# Reading the interface of a nanobody against a YqcC-like protein

Target, a YqcC-like domain-containing protein: MSREQQIQERLLAIESLLKQAGLWQSVAPNSEAFTSTEPFCLDTMTPLQWLQWVFLPRMQALLDAAAPLPVALAIGPYYEVWLEGEIPERAALLHRLNAFDQLFESPN

Starting nanobody: QLQLVESGGGLVQAGGSMRLSCAASGTGRSNLVGWHRQAPGKQRELVAKILRKTTKYDDSVKGRFTISRDNTKNTVYLQMNSLKVEDTAVYYCAAISGSYWFHRYWGQGTQVTVSS

Modelled complex:
Amino acid sequence: MSREQQIQERLLAIESLLKQAGLWQSVAPNSEAFTSTEPFCLDTMTPLQWLQWVFLPRMQALLDAAAPLPVALAIGPYYEVWLEGEIPERAALLHRLNAFDQLFESPN
Amino acid sequence: QLQLVESGGGLVQAGGSMRLSCAASGTGRSNLVGWHRQAPGKQRELVAKILRKTTKYDDSVKGRFTISRDNTKNTVYLQMNSLKVEDTAVYYCAAISGSYWFHRYWGQGTQVTVSS
Repeated sequence: MSREQQIQERLLAIESLLKQAGLWQSVAPNSEAFTSTEPFCLDTMTPLQWLQWVFLPRMQALLDAAAPLPVALAIGPYYEVWLEGEIPERAALLHRLNAFDQLFESPN
Repeated sequence: QLQLVESGGGLVQAGGSMRLSCAASGTGRSNLVGWHRQAPGKQRELVAKILRKTTKYDDSVKGRFTISRDNTKNTVYLQMNSLKVEDTAVYYCAAISGSYWFHRYWGQGTQVTVSS
């Protein structure tokens, strides 16, 4: 199985979890949220909004265009802190984000 | 591009205190910043990390170490109290910058030596 196919499968796994958990939103953040100058739109989006409306679409666009993929990724460690509060799906989501990171060079 | 410079290390007696600083240049943005340490012959391990106001600590340092951020100076601190000989290590600052793709950056490290 190619790396691109593995990435596609793990993107689908994240999406499926969000949908099954009722966390997938049908209404996007307002357009001003996407113009944030903060990393990860920290001032205008929740972690789940950024994941669904920015990360997943951007990664999918790279796959669709056969564009260069990032060399390294550490979304799991970031979301471990950024996912404030205790949602029931926290452990499952972090597991999928860590699994996604494994397809990229591990941060030291 | 983000660059990290650690400072504040040195020699301290057991039971003492020390504050490490991690100054970031090339960005004024909020990032996930953490302190890691590596003792001789051991793997690098996470000590503490901070994103905005949320902090996480390794169990071995809880109650003794405090991570904090000064946004006006783009600097993250590690206040280390009640130091033990076991805390002896090279301490590294790390950041995950949010410009793209969760890139992780490391500083060069600062030595902390705790003598009995």

The target site combines helices bearing W50, F55, R58, M59, Y78, E80, V81 and W82 with loops bearing P39, F40, L42, P70 to A74, and E84. It therefore offers nonpolar side chains, charged groups and loop backbone.

Every structure here, and every gain or loss in binding, is a computed estimate rather than a measurement. Each step alters the incumbent, the best design so far. Numbering runs sequentially along each chain, without an antibody scheme, and residues below belong to the nanobody unless assigned to the target.

## Step 1: L32→G + I96→V + R104→E

What follows from trimming two aliphatic side chains and reversing a charge?

Prediction: Binding is expected to be far weaker, so the starting design stays. L32 in CDR1 rests on target Y78 and V81. In CDR3, I96 also meets target Y78, while R104 grazes target A74, P77 and N108. The variant cannot be placed reliably, but the smaller side chains plausibly leave the target tyrosine less covered.

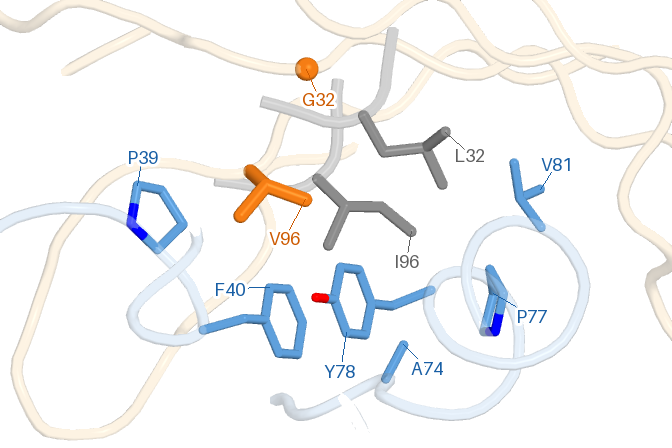
I96→V and L32→G near target P77, Y78 and V81, with old side chains gray, new ones orange and target residues blue. Dashes in these pictures mark polar contacts in a single prediction; the text counts only contacts that most of the models share.

## Step 2: N31→M + L51→V + F102→M

How does the design fare with two new methionines and a valine?

Prediction: It comes out behind the incumbent, with no dependable pose. N31 only brushes target P39, but L51 in CDR2 lies against target Y78, V81 and W82. F102 in CDR3 nestles among target F40, W50, F55, L73, I75, Y78 and Y79, and shares a backbone hydrogen bond with target A74. Flexible methionine may fill this aromatic pocket less well than a flat ring.

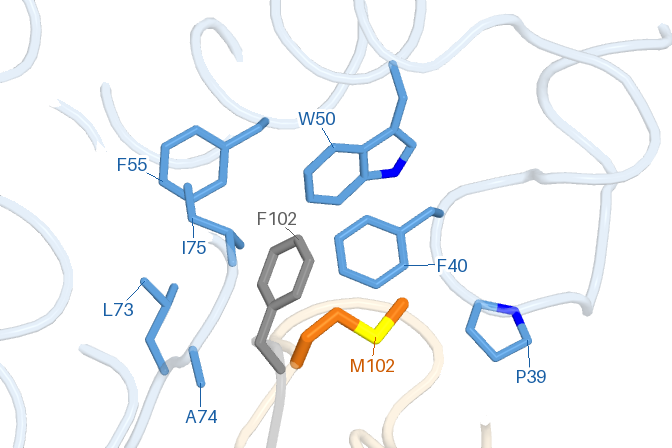
F102→M among target F40, W50, F55 and L73.

## Step 3: R29→K + Y100→H + F102→M

What if methionine at 102 comes with lysine in CDR1 and histidine in CDR3?

Prediction: This variant is predicted to bind worse. In the incumbent, R29 leans on target P39 and Y100 skims target R58. The new contacts are uncertain. Lysine preserves the charge and histidine alters a marginal contact, so losing the F102 ring is the likelier cost.

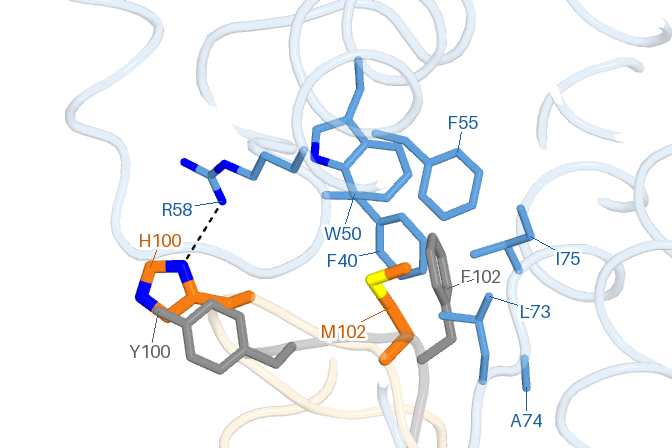
F102→M and Y100→H beside target F40, W50, F55 and R58.

## Step 4: T54→I + K56→Q + F102→M

How does the same methionine do alongside two CDR2 substitutions?

Prediction: Modelled binding is weaker, and the pose is unresolved. T54 and K56 both touch target V81, and T54 hydrogen-bonds to target E84, which an isoleucine side chain cannot do. Glutamine should ease the repulsion between K56 and target R90, but any relief appears to be outweighed.

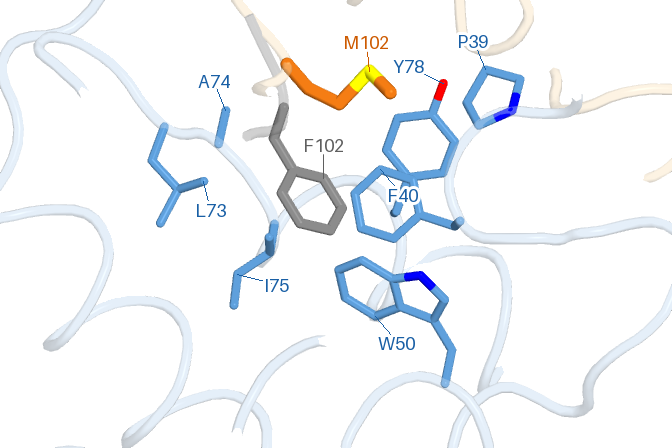
F102→M with target F40, W50, A74 and Y78.

## Step 5: I96→V + G98→R + F102→H

What happens when CDR3 becomes more polar?

Prediction: The design falls behind the incumbent and has no reliable placement. Valine shortens the side chain facing target Y78, arginine adds bulk where G98 passes target P39 and F40, and histidine brings polar nitrogens to the nonpolar surroundings of F102. Any of these could contribute.

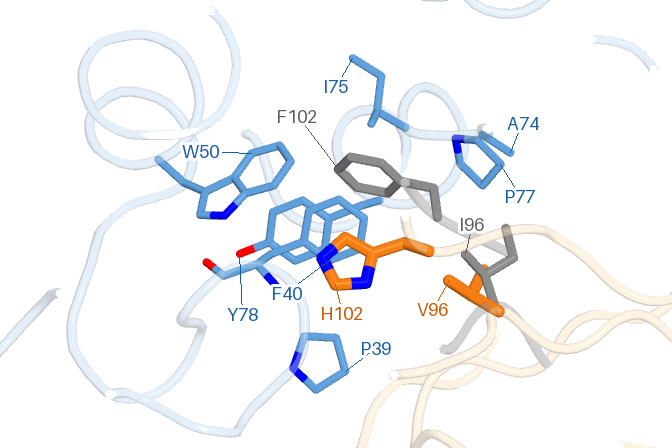
F102→H and I96→V near target F40, W50, P77 and Y78.

## Step 6: L32→V + R52→N + T54→K

What comes of shortening L32 and moving a positive charge along CDR2?

Prediction: Computed binding is weaker. R52 lies against target L42 and hydrogen-bonds to its backbone, which asparagine may be too short to reach. Valine may likewise cover less of target Y78 and V81. Lysine could in principle pair with target E84, but there is no trustworthy pose to show it.

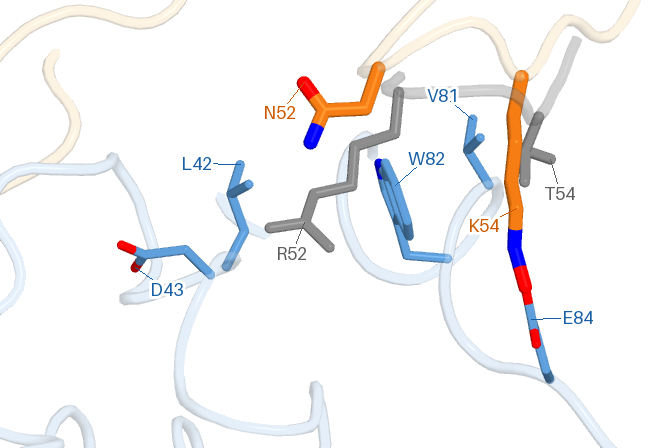
T54→K and R52→N near target L42, D43, W82 and E84.

## Step 7: S30→T + L32→V + L51→N

How does replacing two leucines and a serine affect the design?

Prediction: It is expected to bind worse. S30 has no lasting contact, whereas both leucines cover target Y78 and V81. The variant's arrangement is unclear, but a shorter valine and a polar asparagine probably match that hydrophobic surface poorly.

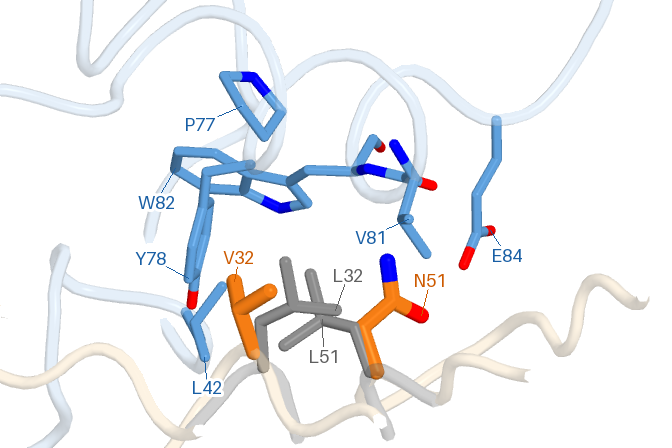
L51→N and L32→V, overlaid on the earlier design's pose, with target Y78, V81 and W82.

## Step 8: L51→F + W101→L + F102→A

What if CDR2 gains an aromatic side chain while CDR3 gives up two?

Prediction: Predicted binding is weaker, and the starting design remains the incumbent. W101 spreads over target F55, R58, M59, L62 and P70. Shrinking it together with F102 may leave the region around target F55 unfilled, while F51 could crowd target Y78 and W82. No clear pose distinguishes these explanations.

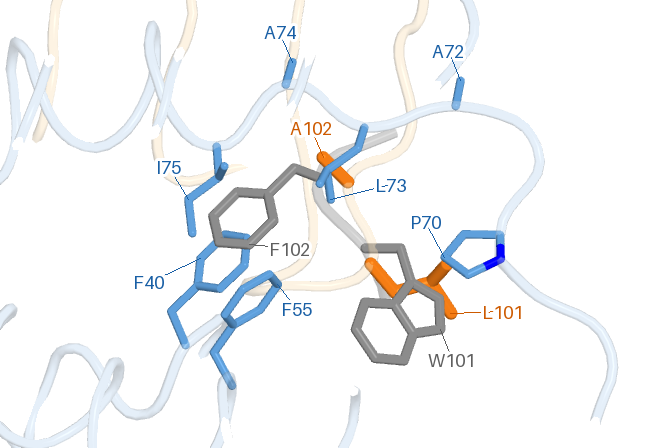
F102→A and W101→L, superimposed on the earlier design's pose, with target F40, F55, P70 and L73.

## Step 9: T54→R + S99→D + H103→E

What do an arginine in CDR2 and two acidic residues in CDR3 do?

Prediction: The variant is predicted to bind better and becomes the incumbent, carrying all three substitutions forward. Where T54 touched target V81 and hydrogen-bonded to target E84, R54 forms a salt bridge with that glutamate and a hydrogen bond to the backbone of target W82. K56 also gains a salt bridge, with target E80.

D99 lightly touches target F40 and W50, where serine had no steady contact, and position 103 still has no regular partner. Arginine's reach and multiple hydrogen-bond donors offer a plausible explanation, although its effect is not isolated.

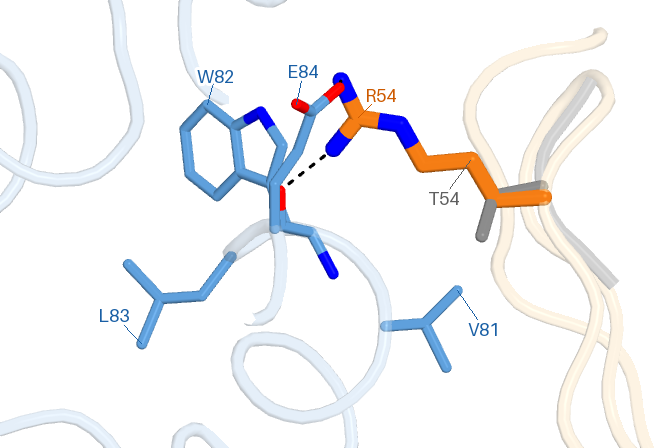
T54→R beside target V81, W82, L83 and E84.

## Step 10: N31→Y + G98→P + W101→E

How does this incumbent respond to tyrosine in CDR1, with proline and glutamate in CDR3?

Prediction: Modelled binding is far weaker, with no settled pose. N31 has no regular contact to lose. Glutamate removes the broad tryptophan surface from target F55, M59 and their neighbours, perhaps with nothing to replace it. Proline also restricts the backbone beside target P39 and F40, where glycine allows freedom.

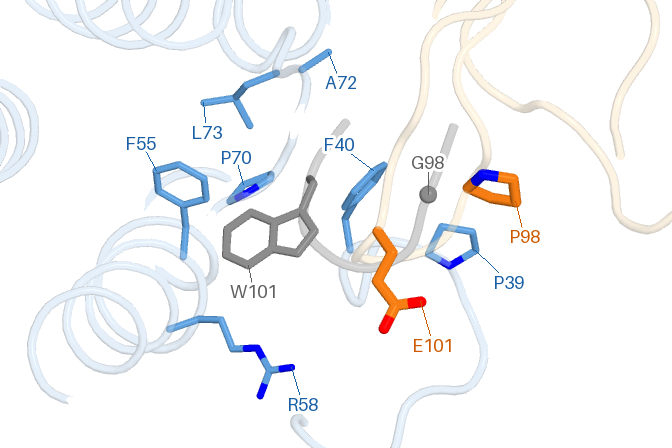
W101→E and G98→P, placed on the earlier design's pose, with target P39, F40, F55 and R58.

## Step 11: G98→P + Y100→F + W101→E

What if the same proline and glutamate accompany phenylalanine at 100?

Prediction: This design comes out far behind. The incumbent's Y100 sits against target V54 and R58, and phenylalanine keeps its ring, dropping only the hydroxyl. The new contacts are unknown. Suspicion falls on the pair shared with step 10, but these steps cannot separate proline from glutamate.

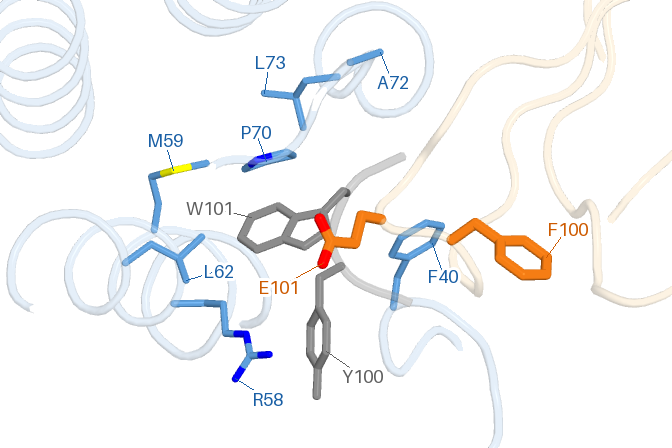
W101→E and Y100→F, overlaid on the earlier design's pose, with target R58, M59, L62 and P70.

## Step 12: K49→R + R52→L + G98→L

What results from two new leucines and an exchange of basic residues?

Prediction: Much worse binding is expected, and the placement is uncertain. K49 in CDR2 forms a salt bridge with target E80, hydrogen-bonds to the backbone of target P77 and touches target V81. Arginine keeps the charge but may not fit that geometry. Leucine at 52 seems compatible with target L42, while leucine at 98 could crowd target P39 and F40.

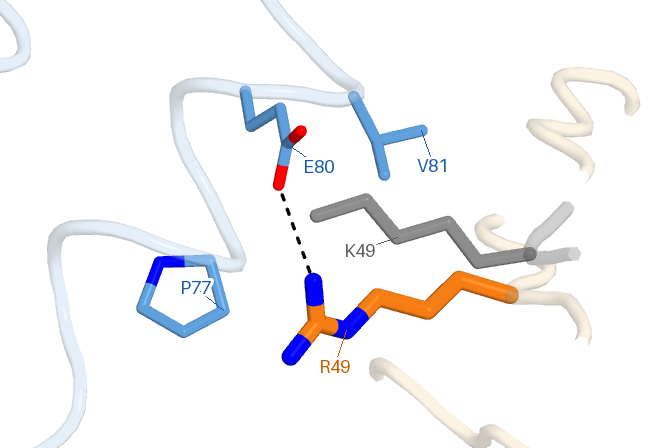
K49→R with target P77, E80 and V81.

## Step 13: G98→W + Y100→W + W101→Y

How does a more aromatic CDR3 fare?

Prediction: Its computed binding is far weaker. Tryptophans add bulk near target F40 and R58, while tyrosine offers less surface than W101 to target F55 and M59. No reliable pose emerges, but the result suggests that where rings sit matters more than how many there are.

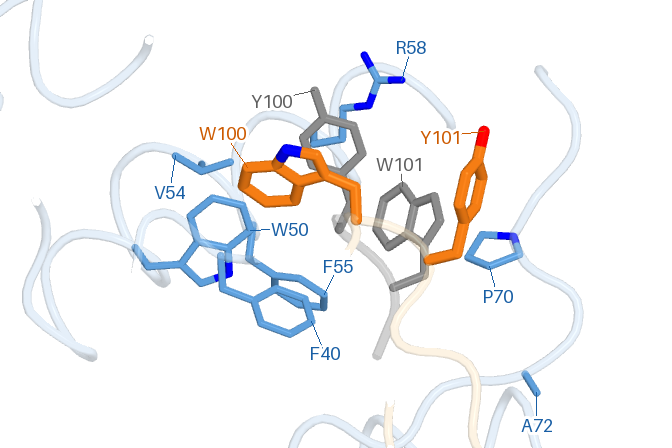
W101→Y and Y100→W, set on the earlier design's pose, with target W50, V54, F55 and R58.

## Step 14: R54→S + D99→S + F102→Y

What is the effect of introducing three hydroxyl-bearing side chains?

Prediction: The variant is predicted to bind far worse, and its contacts are unresolved. Serine cannot reproduce the R54 salt bridge to target E84, whereas D99 has only light contacts at stake. Tyrosine at 102 might also bury an unpaired hydroxyl among target F40, W50 and I75.

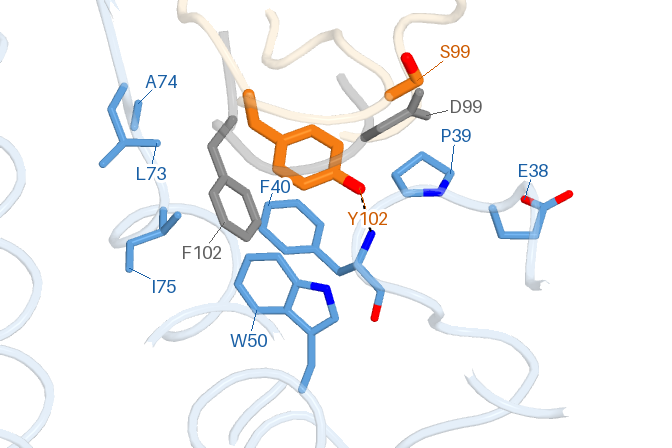
F102→Y and D99→S near target E38, F40, W50 and I75.

## Step 15: L32→W + I96→K + W101→I

What if position 32 grows, 96 takes a charge and 101 shrinks?

Prediction: The design lands far behind the incumbent, without a dependable pose. L32 and I96 both meet target Y78, and I96 also reaches target P77. Tryptophan may overfill this space, and lysine would be costly to bury. Isoleucine probably covers less of the target F55 region than W101 does.

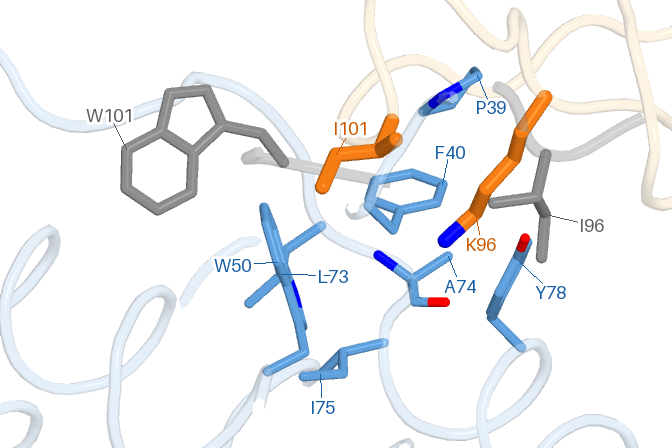
W101→I and I96→K, superimposed on the earlier design's pose, with target F40, W50, L73 and Y78.

## Step 16: Y100→F + W101→E + F102→A

What happens when three consecutive aromatic residues in CDR3 change together?

Prediction: Predicted binding is far stronger, and all three substitutions enter the incumbent. The loop redistributes its contacts. F100 keeps the tyrosine's partners, target V54 and R58, and adds target W50, F55 and M59, previously covered by W101 or F102. E101 leaves the tryptophan's patch to lie against target V71 and hydrogen-bond to its backbone.

A102 touches target L73 and P107, and its backbone hydrogen bond shifts from target A74 to target A72. Elsewhere, L32 trades target V81 for target P77, R54 settles against target W82, and I96 gains a backbone hydrogen bond to target Y78.

The likely reading is that F100 takes over the hydrophobic patch, freeing its neighbours to follow the target loop. Each substitution has appeared in a losing design, so the credit belongs to the combination. Step 11 also has F100 and E101, but its proline or its retained F102 may obstruct this arrangement.

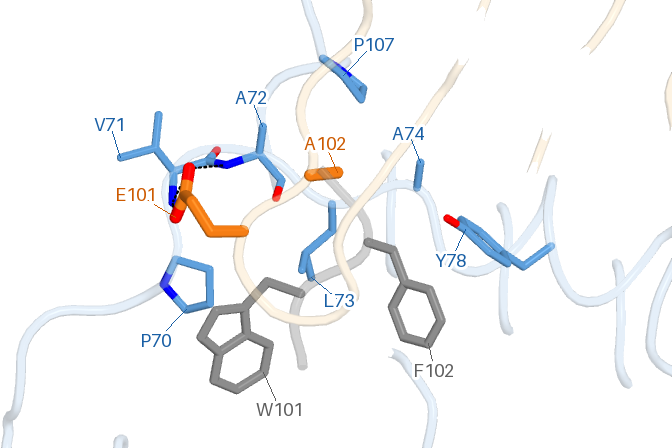
F102→A and W101→E alongside target V71, A72, L73 and P107.

## The resulting design

The best design comes from step 16 and is predicted to bind far better than the start. It carries T54→R + S99→D + Y100→F + W101→E + F102→A + H103→E.

Final nanobody: QLQLVESGGGLVQAGGSMRLSCAASGTGRSNLVGWHRQAPGKQRELVAKILRKRTKYDDSVKGRFTISRDNTKNTVYLQMNSLKVEDTAVYYCAAISGDFEAERYWGQGTQVTVSS

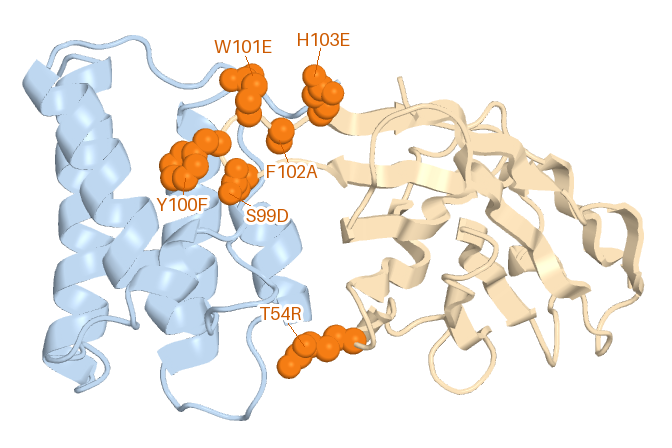
The whole final complex, with the target pale blue, the binder pale orange and side chains that differ from the start as orange spheres.

## What this target wants from a binder

The predictions favor an aromatic anchor against target W50, F55 and M59. The best arrangement uses F100, followed by a polar E101 and a small A102 that hydrogen-bond to the backbone of target V71 and A72. In that complex, D99 also hydrogen-bonds to the backbone of target F40.

They also favor medium-sized aliphatic residues, L32, L51 and I96, around target Y78. Long basic side chains complete the interface, with K49 paired to target E80, R54 paired to target E84, and R52 resting on target L42.

The computed losses argue against resizing that aliphatic trio or making it polar, putting bulk or proline in place of G98, and removing CDR3 rings without another to cover their patch. Because every step changes several residues, these preferences are inferences, and positions 100 to 102 in particular are best designed as a unit.